User: An aspartate on this target, a radical SAM protein from Clostridiaceae, sits amid an arginine, a tyrosine and a lysine of an 84-residue minibinder. How do swaps in the binder affect the pairing?

Target sequence: MEDKILVITSSILDQGALPENRRAGHGPLSVVSDLIDLGVNLVPVPNISKHFDLYRKDITKEEYTEEAYQKYIKSHLVPLVNEVMERVRNGATFLGILSYGADETQRVEPESSPIMIELFRLFDRNCMLTPYYEIKENLPPEEMELIISEIAVSLSI

Starting binder: MPSLEELIEAAKDLYEALDDEDKEEMIEAIRELLAIAEESGGDGEELIERLLRVIIRNFAMRLFYKVKDNPERRRLYEKFKPFR

Structure prediction before any mutation:
């Protein structure tokens, strides 16, 4: 049985980390059950922006700088991507990235997320085609089924 | 999103670059795609576009793994990156 990797934004597993008015529910999104049934290993990207704010304000007491933020992002994303690439070198299938659109800090469009920009840049440096699936707020069930179907087809080829 | 015309052209280019085994597997994947689209009925063109993109990126990744020359792998990656 081969290793099948989908990188997910943390809100997919933890809706409680979002403002109450942006939540689809209280626990993992329902898509998680379908991904489990497909045998997919879910690799979460932490909420780096929130972690950086807590670290900066509570631990170091330092003022915000873009340089410090970019360094913090890299310190978390480089190990994650290196682990994915090592698993792929050992035979894993990389399925791409699944995001929840209400998580503005981990969303690619319409606003550029420094976290997502760096994540895509790291995979791009490895010549890793990175499919991107977005679960928008209030996504109709039939569109969710299409996302799941595309992932399932990727596994069968 | 690439147009159907762009997807078809990319599929042709990829097919020509694949080895004989992967060529055969790509054709079989396309046949399965068309069968799925026929069963779906009314939205056949959009479904064909979505699934053809899945096929292109999966076989492109097979190609990248087999190319040992880093500059050549980079060129192929950049060519097929729009179909991720």
């Amino acid at each position: 049985m081969e290793d099948k990797i989908l990188v997910i934004t943390s809100s997919i597993l933890d809706q409680g980390a979002l403002p109450e008015n942006r939540r689809a529910g209280h626990g993992p999104l329902s898509v998680v059950s379908d991904l489990i049934d497909l045998g997919v290993n879910l690799v979460p990207v932490p909420n780096i922006s929130k972690h950086f704010d807590l670290y900066r304000k509570d631990i170091t007491k330092e003022e915000y700088t873009e340089e410090a933020y970019q360094k913090y992002i890299k310190s978390h994303l480089v190990p994650l991507v290196n682990e994915v690439m090592e698993r792929v070198r050992n035979g894993a299938t990389f399925l791409g990235i699944l995001s929840y659109g209400a998580d503005e800090t981990q969303r690619v469009e319409p606003e550029s997320s420094p976290i997502m920009i760096e994540l895509f840049r790291l995979f791009d440096r490895n010549c890793m085609l990175t499919p991107y699936y977005e679960i928008k707020e209030n996504l109709p069930p039939e569109e969710m089924e299409l996302i799941i179907s595309e992932i399932a087809v990727s596994l069968s080829i | 999103m690439p147009s159907l015309e762009e997807l078809i052209e990319a599929a042709k280019d990829l097919y020509e670059a694949l080895d004989d085994e992967d060529k055969e597997e790509m054709i079989e994947a396309i046949r399965e795609l068309l069968a799925i689209a026929e069963e779906s009925g009314g939205d056949g063109e959009e479904l064909i576009e979505r699934l053809l993109r899945v096929i292109i990126r999966n076989f492109a990744m097979r190609l990248f793994y087999k190319v040992k020359d880093n500059p050549e792998r980079r060129r192929l990656y950049e060519k097929f990156k729009p179909f991720r």

Advisor: Every structure and binding effect here is a computed prediction, not a measurement. That aspartate is Asp124. The binder's fourth helix covers it and the loop around Leu129, while its third runs from that loop to Glu150 and the terminal Ile157. Residues mentioned from 85 upward are the target's, and the rest are the binder's. Each trial is compared with the incumbent, the best design so far.

User: Do R62K, Y77F and F80L together hurt binding?

Advisor: Yes, predicted binding suffers badly. Lys62 loses arginine's hydrogen bond to the Ile157 backbone. Phe77 keeps its packing but lacks the hydroxyl that bonded to Asp124, while position 80 only grazes Leu129 either way. The lost bonds are plausible causes, though neither is isolated. The starting design stays.

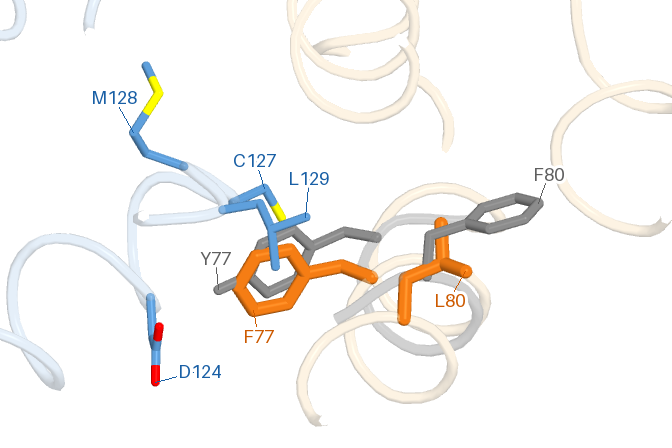
Y77F and F80L near Asp124 and Leu129, with old side chains gray, new ones orange and target residues blue. Each close-up shows one of several predicted models, with close polar atoms joined by dashes; the description keeps to bonds found in a majority of the models.

User: Does R84H weaken the interaction?

Advisor: No, the modelled interaction is essentially unaffected. The binder's last residue trades contact with Thr130 for Leu129 and Pro131, suggesting that this end tolerates change. The swap is not kept.

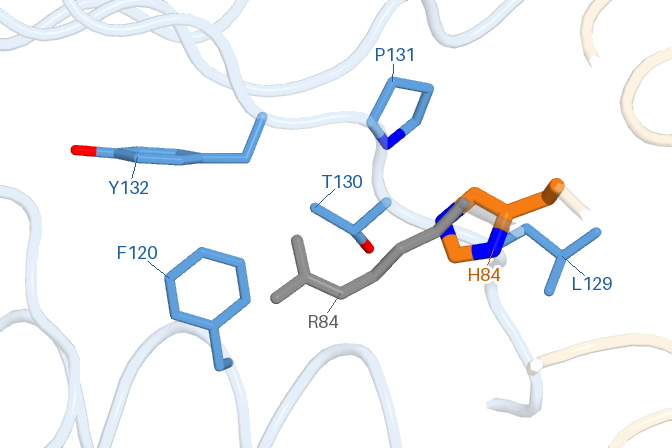
R84H beside the target's Leu129, Thr130 and Pro131.

User: Could you tell me if R57F makes a weaker binder?

Advisor: Yes, a much weaker one is predicted. Arg57, on the third helix, rests on Pro131 and hydrogen-bonds to Tyr133. Phenylalanine lies against Leu129, Thr130 and Pro131 but cannot make that bond, so packing apparently does not replace the polar tip.

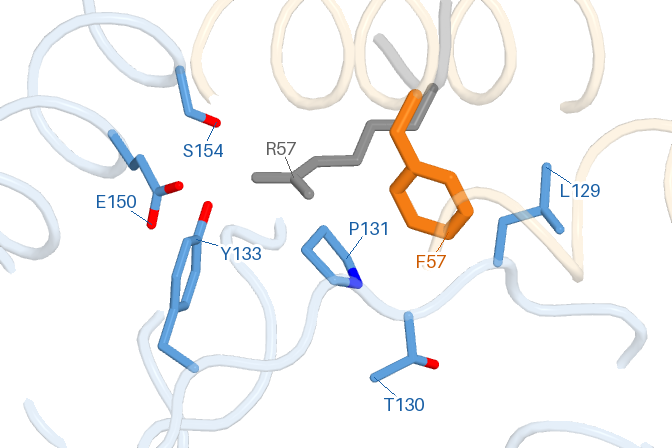
R57F near the target's Pro131, Tyr133 and Glu150.

User: State whether M61Q is favourable or unfavourable.

Advisor: Favourable, by prediction. Met61, on the third helix, simply leans on Met128 and Leu129. Glutamine keeps the Met128 contact and hydrogen-bonds to the backbone of Cys127 and Leu129. Its amide can both donate and accept, which probably suits the loop's exposed backbone. This becomes the incumbent.

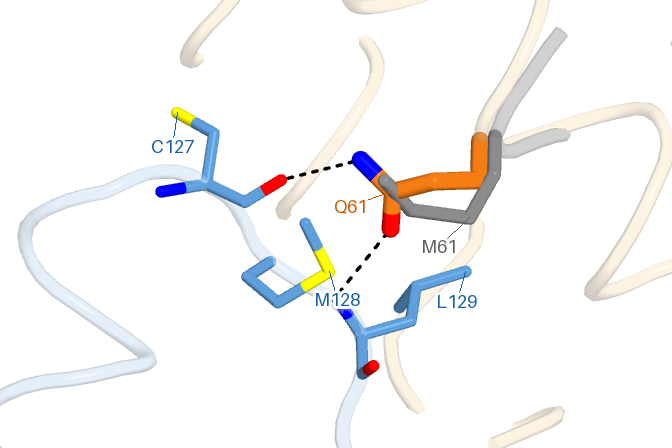
M61Q against the target's Cys127, Met128 and Leu129.

User: Do D43M, K68P and R84Q hurt binding?

Advisor: No, they are predicted to help. Loop positions 43 and 68 make no lasting target contact before or after. Gln84, like the incumbent's arginine, touches Leu129 and Thr130 and bonds to the Thr130 backbone. Binder Tyr65 gains contact with Met85 and Cys127, but no single swap can be credited. All three join M61Q in the incumbent.

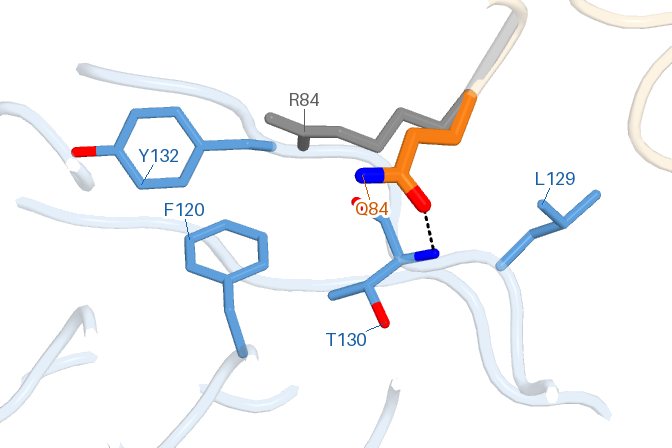
R84Q beside the target's Leu129 and Thr130.

User: Do F59W, R62S and F64Y weaken the interaction?

Advisor: Yes, the computed interaction weakens greatly. Trp59 and Ser62 both lose hold of Ile157, and Tyr64 shifts from Leu129 to Cys127. Gln61 also loses its backbone bonds, so the damage may be spread along the third helix.

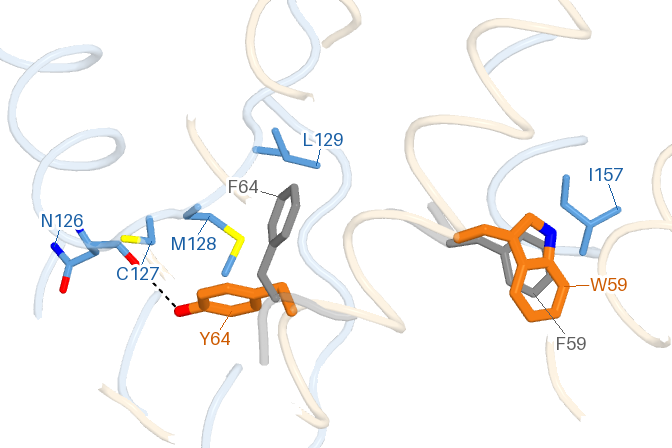
F64Y and F59W with the target's Cys127, Leu129 and Ile157.

User: I wonder whether R50L, L51Q and V54F make a weaker binder.

Advisor: Yes, far weaker in the model. Leu50 cannot form arginine's salt bridges to Glu143 and Glu150. Gln51 only brushes Val153, where leucine sat snugly, and the bulkier Phe54 trades Ser154 for Ile157. Lost charge pairing and altered fit could both contribute.

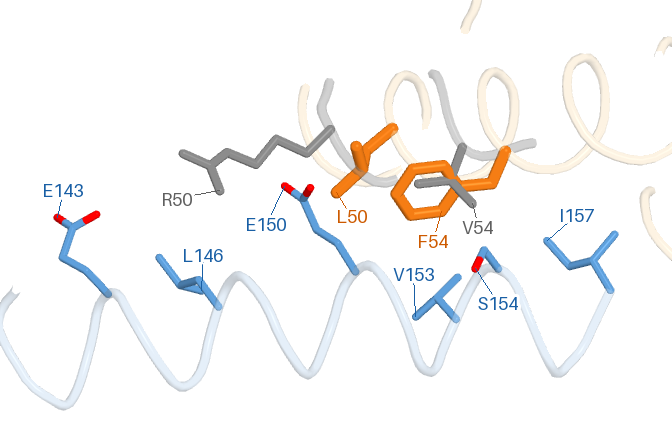
V54F and R50L facing the target's Glu143, Glu150 and Val153.

User: Are R53K, R62A and R73K favourable or unfavourable?

Advisor: Unfavourable, the prediction says. Lys53 gives up a faint contact with Glu150, and Lys73 touches Cys127 as arginine did. Ala62 cannot bond to the Ile157 backbone, and Phe59 slips off that residue too. A loosened grip on the target's end is a likely factor, though not an isolated one.

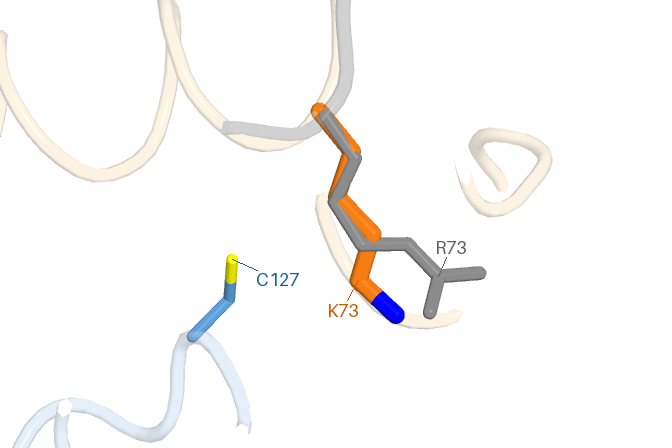
R73K next to the target's Cys127.

User: Does N58R hurt binding?

Advisor: Yes, predicted binding falls sharply. Arginine keeps asparagine's contact with Ile157 and adds a bond to the Ser154 backbone. But Gln61, a turn away, loses its Cys127 bond and Met128 contact. The longer side chain may push the helix out of its seat.

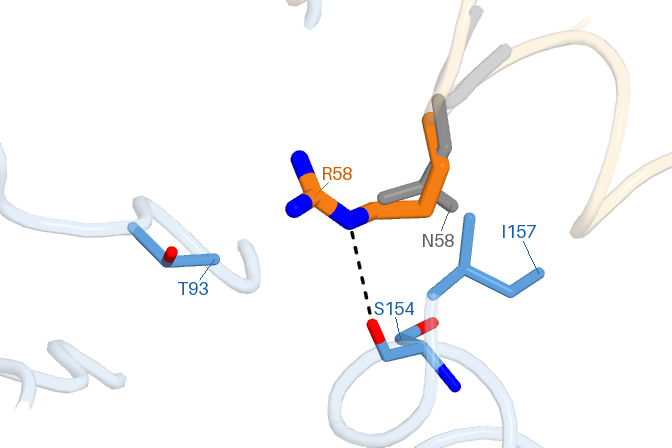
N58R near the target's Thr93, Ser154 and Ile157.

User: Does F80S weaken the interaction?

Advisor: No, the predicted interaction hardly changes. Phe80, on the fourth helix, only skims Leu129, and serine settles against it, so the ring seems dispensable. The incumbent stays.

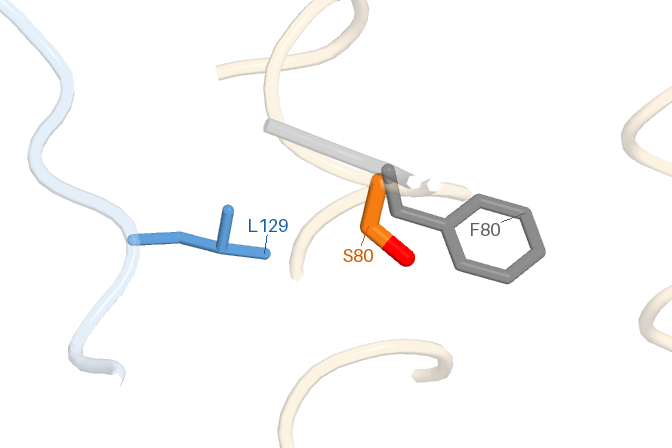
F80S beside the target's Leu129.

User: Might L47I make a weaker binder?

Advisor: Not weaker, just about equivalent in the model. Both side chains sit on Leu146, which seems to accept either hydrophobic shape. Leu47 is retained.

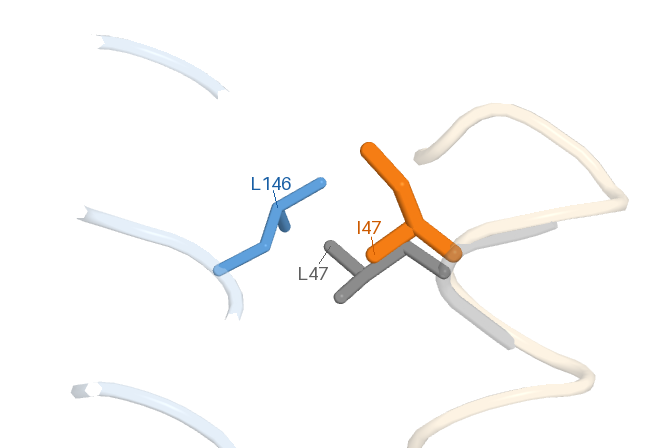
L47I against the target's Leu146.

User: State whether L76V is favourable or unfavourable.

Advisor: Unfavourable, as computed. Neither residue holds a target contact, so the contacts offer little explanation. Valine is a poorer helix former and might unsettle the fourth helix.

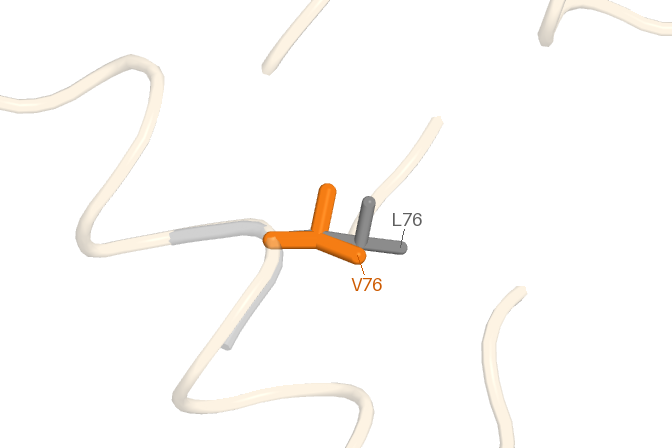
L76V, with no target residue close enough to draw.

User: Does R53H hurt binding?

Advisor: Yes, it is expected to. Arg53 only grazes Glu150, and histidine loses even that. The salt bridges from Arg50 to Glu143 and Arg57 to Glu150 also vanish, so Arg53 may support its neighbours on this acidic patch.

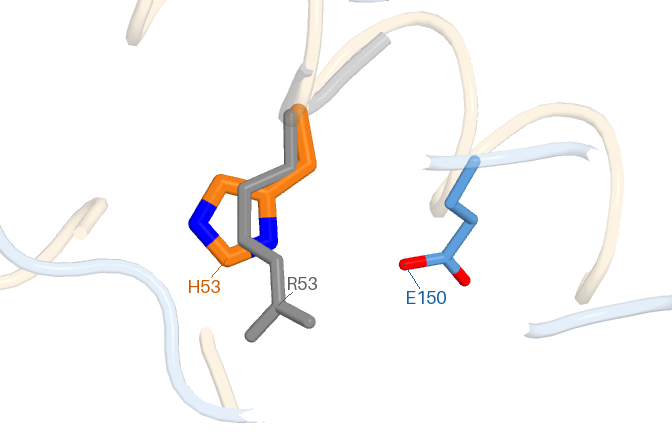
R53H near the target's Glu150.

User: Do R53Y, R57W and R74P weaken the interaction?

Advisor: Yes, the predicted interaction is far weaker, and no reliable arrangement emerges, so the new contacts are unknown. In the incumbent, Arg57 engages Tyr133 and Glu150, with Arg53 nearby, while Arg74 pairs with Asp124 and bonds to the backbone there and at Arg125. These swaps strip positive charge from both acidic patches, and proline may distort the fourth helix.

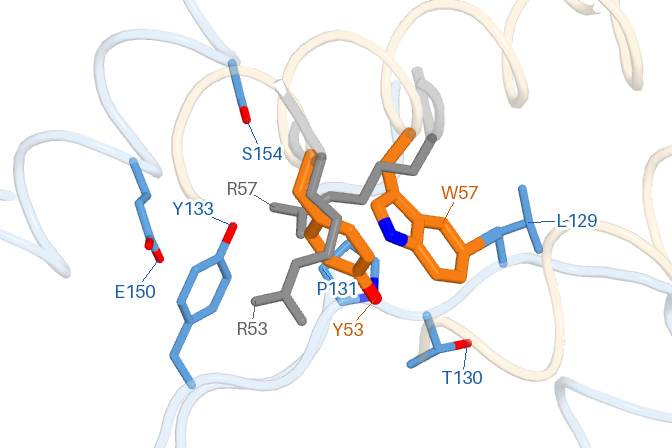
R57W and R53Y with the target's Pro131, Tyr133 and Glu150.

User: Can you tell me if A60R, R74A and E78T make a weaker binder?

Advisor: Yes, much weaker by prediction, again without a trustworthy placement. Arg60 adds bulk where alanine just reached Leu129, and Ala74 cannot make arginine's bonds. Thr78 removes a negative charge near Asp124, but any relief is apparently outweighed.

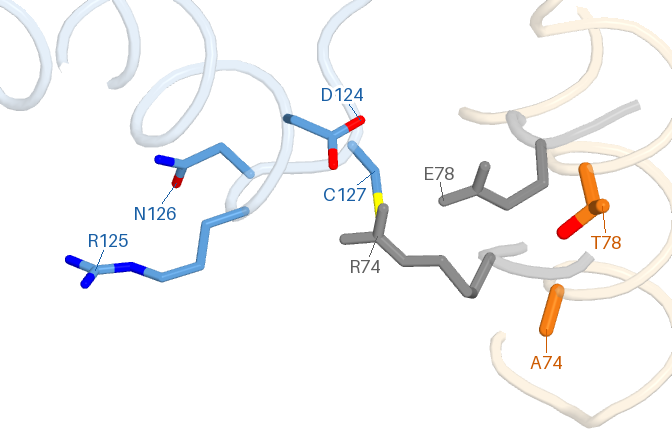
R74A and E78T near the target's Asp124 and Arg125.

User: Are L51K, R53K and R74Q favourable or unfavourable?

Advisor: Strongly unfavourable in the model. Lys51 leaves Val153 for Ser156 and Ile157, and Lys53 loses touch with Glu150. Gln74 gives up the salt bridge and backbone bonds around Asp124, merely brushing Cys127. Each trial replacing Arg74 fares badly, which suggests it is an anchor, although it never changes alone.

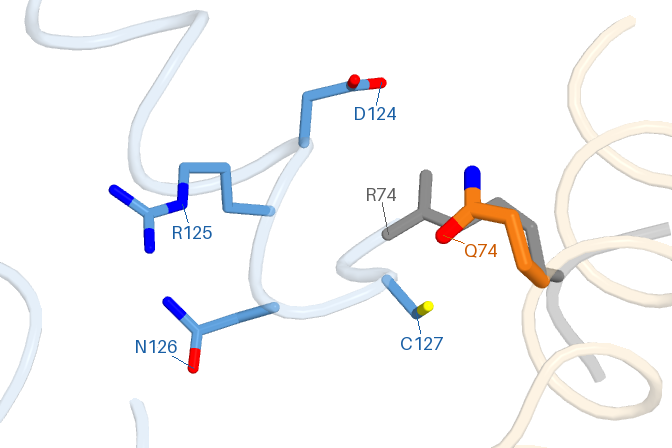
R74Q near the target's Asp124, Arg125 and Cys127.

User: Does R50Y hurt binding?

Advisor: Yes, it lowers predicted binding. Tyrosine lies on Glu150 and Val153 and bonds to the Glu150 backbone, but arginine's salt bridges are gone, as is Arg57's bond to Tyr133. The target's glutamates seem to favor a positive partner.

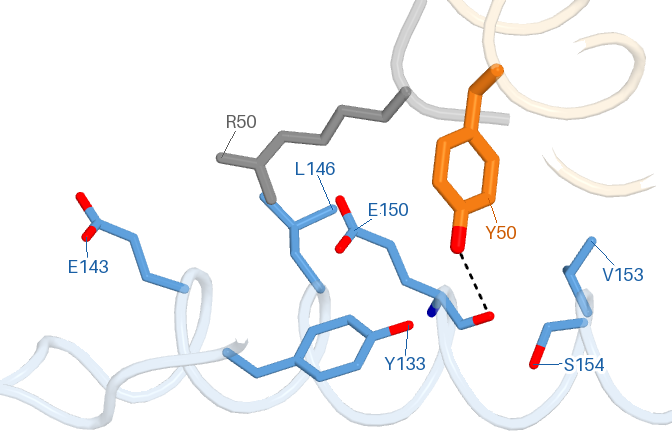
R50Y among the target's Glu143, Leu146, Glu150 and Val153.

User: Do R50Q, R53K and E78K weaken the interaction?

Advisor: Yes, the modelled interaction weakens. Gln50 only skims Glu150 and Val153, with no salt bridges, and Lys53 drifts from Glu150. Lys78 removes the like charge near Asp124 but finds no stable partner. The result fits the other losses of Arg50, without isolating it.

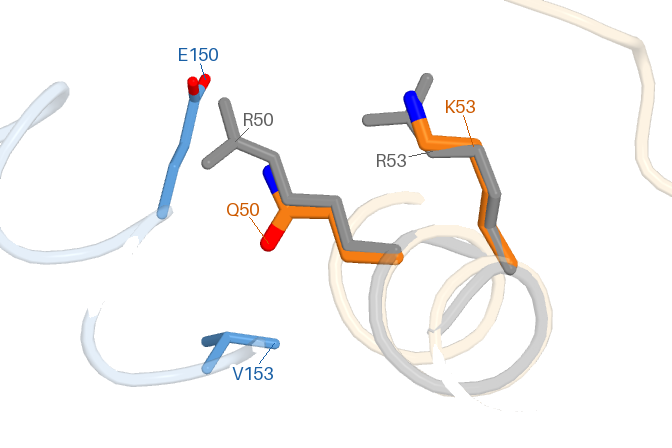
R50Q and R53K near the target's Glu150 and Val153, with the old binder laid onto the new pose.

User: Which design is best overall, and what does this target want?

Advisor: The incumbent carrying D43M, M61Q, K68P and R84Q is predicted to bind far better than the start, with a confidently modelled interface.

Final binder: MPSLEELIEAAKDLYEALDDEDKEEMIEAIRELLAIAEESGGMGEELIERLLRVIIRNFAQRLFYKVPDNPERRRLYEKFKPFQ

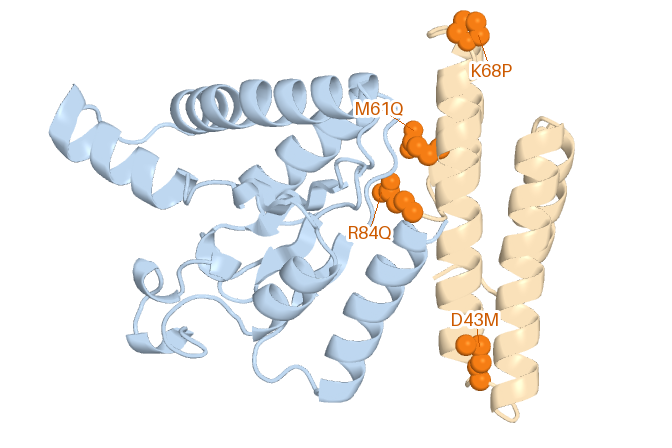
The final complex, with the target pale blue, the binder pale orange and side chains that differ from the start as orange spheres.

The predictions favor positive charge at both acidic patches. Binder Arg50 and Arg57, backed by Arg53, face the target's Glu143 and Glu150, with Arg57 also bonding to Tyr133. Arg74, Lys81 and the hydroxyl of Tyr77 surround Asp124. Between the patches, the clearest gain is glutamine at 61, whose amide pairs with the backbone of Cys127 and Leu129.

The favored design also keeps hydrophobic Leu47, Leu51 and Val54 along the target's Leu146 to Val153 stretch, Phe64 and Tyr65 on its loop, and Asn58, Phe59 and Arg62 around Ile157. Support for most of these comes from contacts or grouped swaps. Positions 47, 80 and 84 tolerate the single replacements tried.

The predictions argue against aromatic rings in place of the arginines at 50, 53 and 57, a long arginine at 58 and valine at 76, and more tentatively against losing Arg62 or Arg74.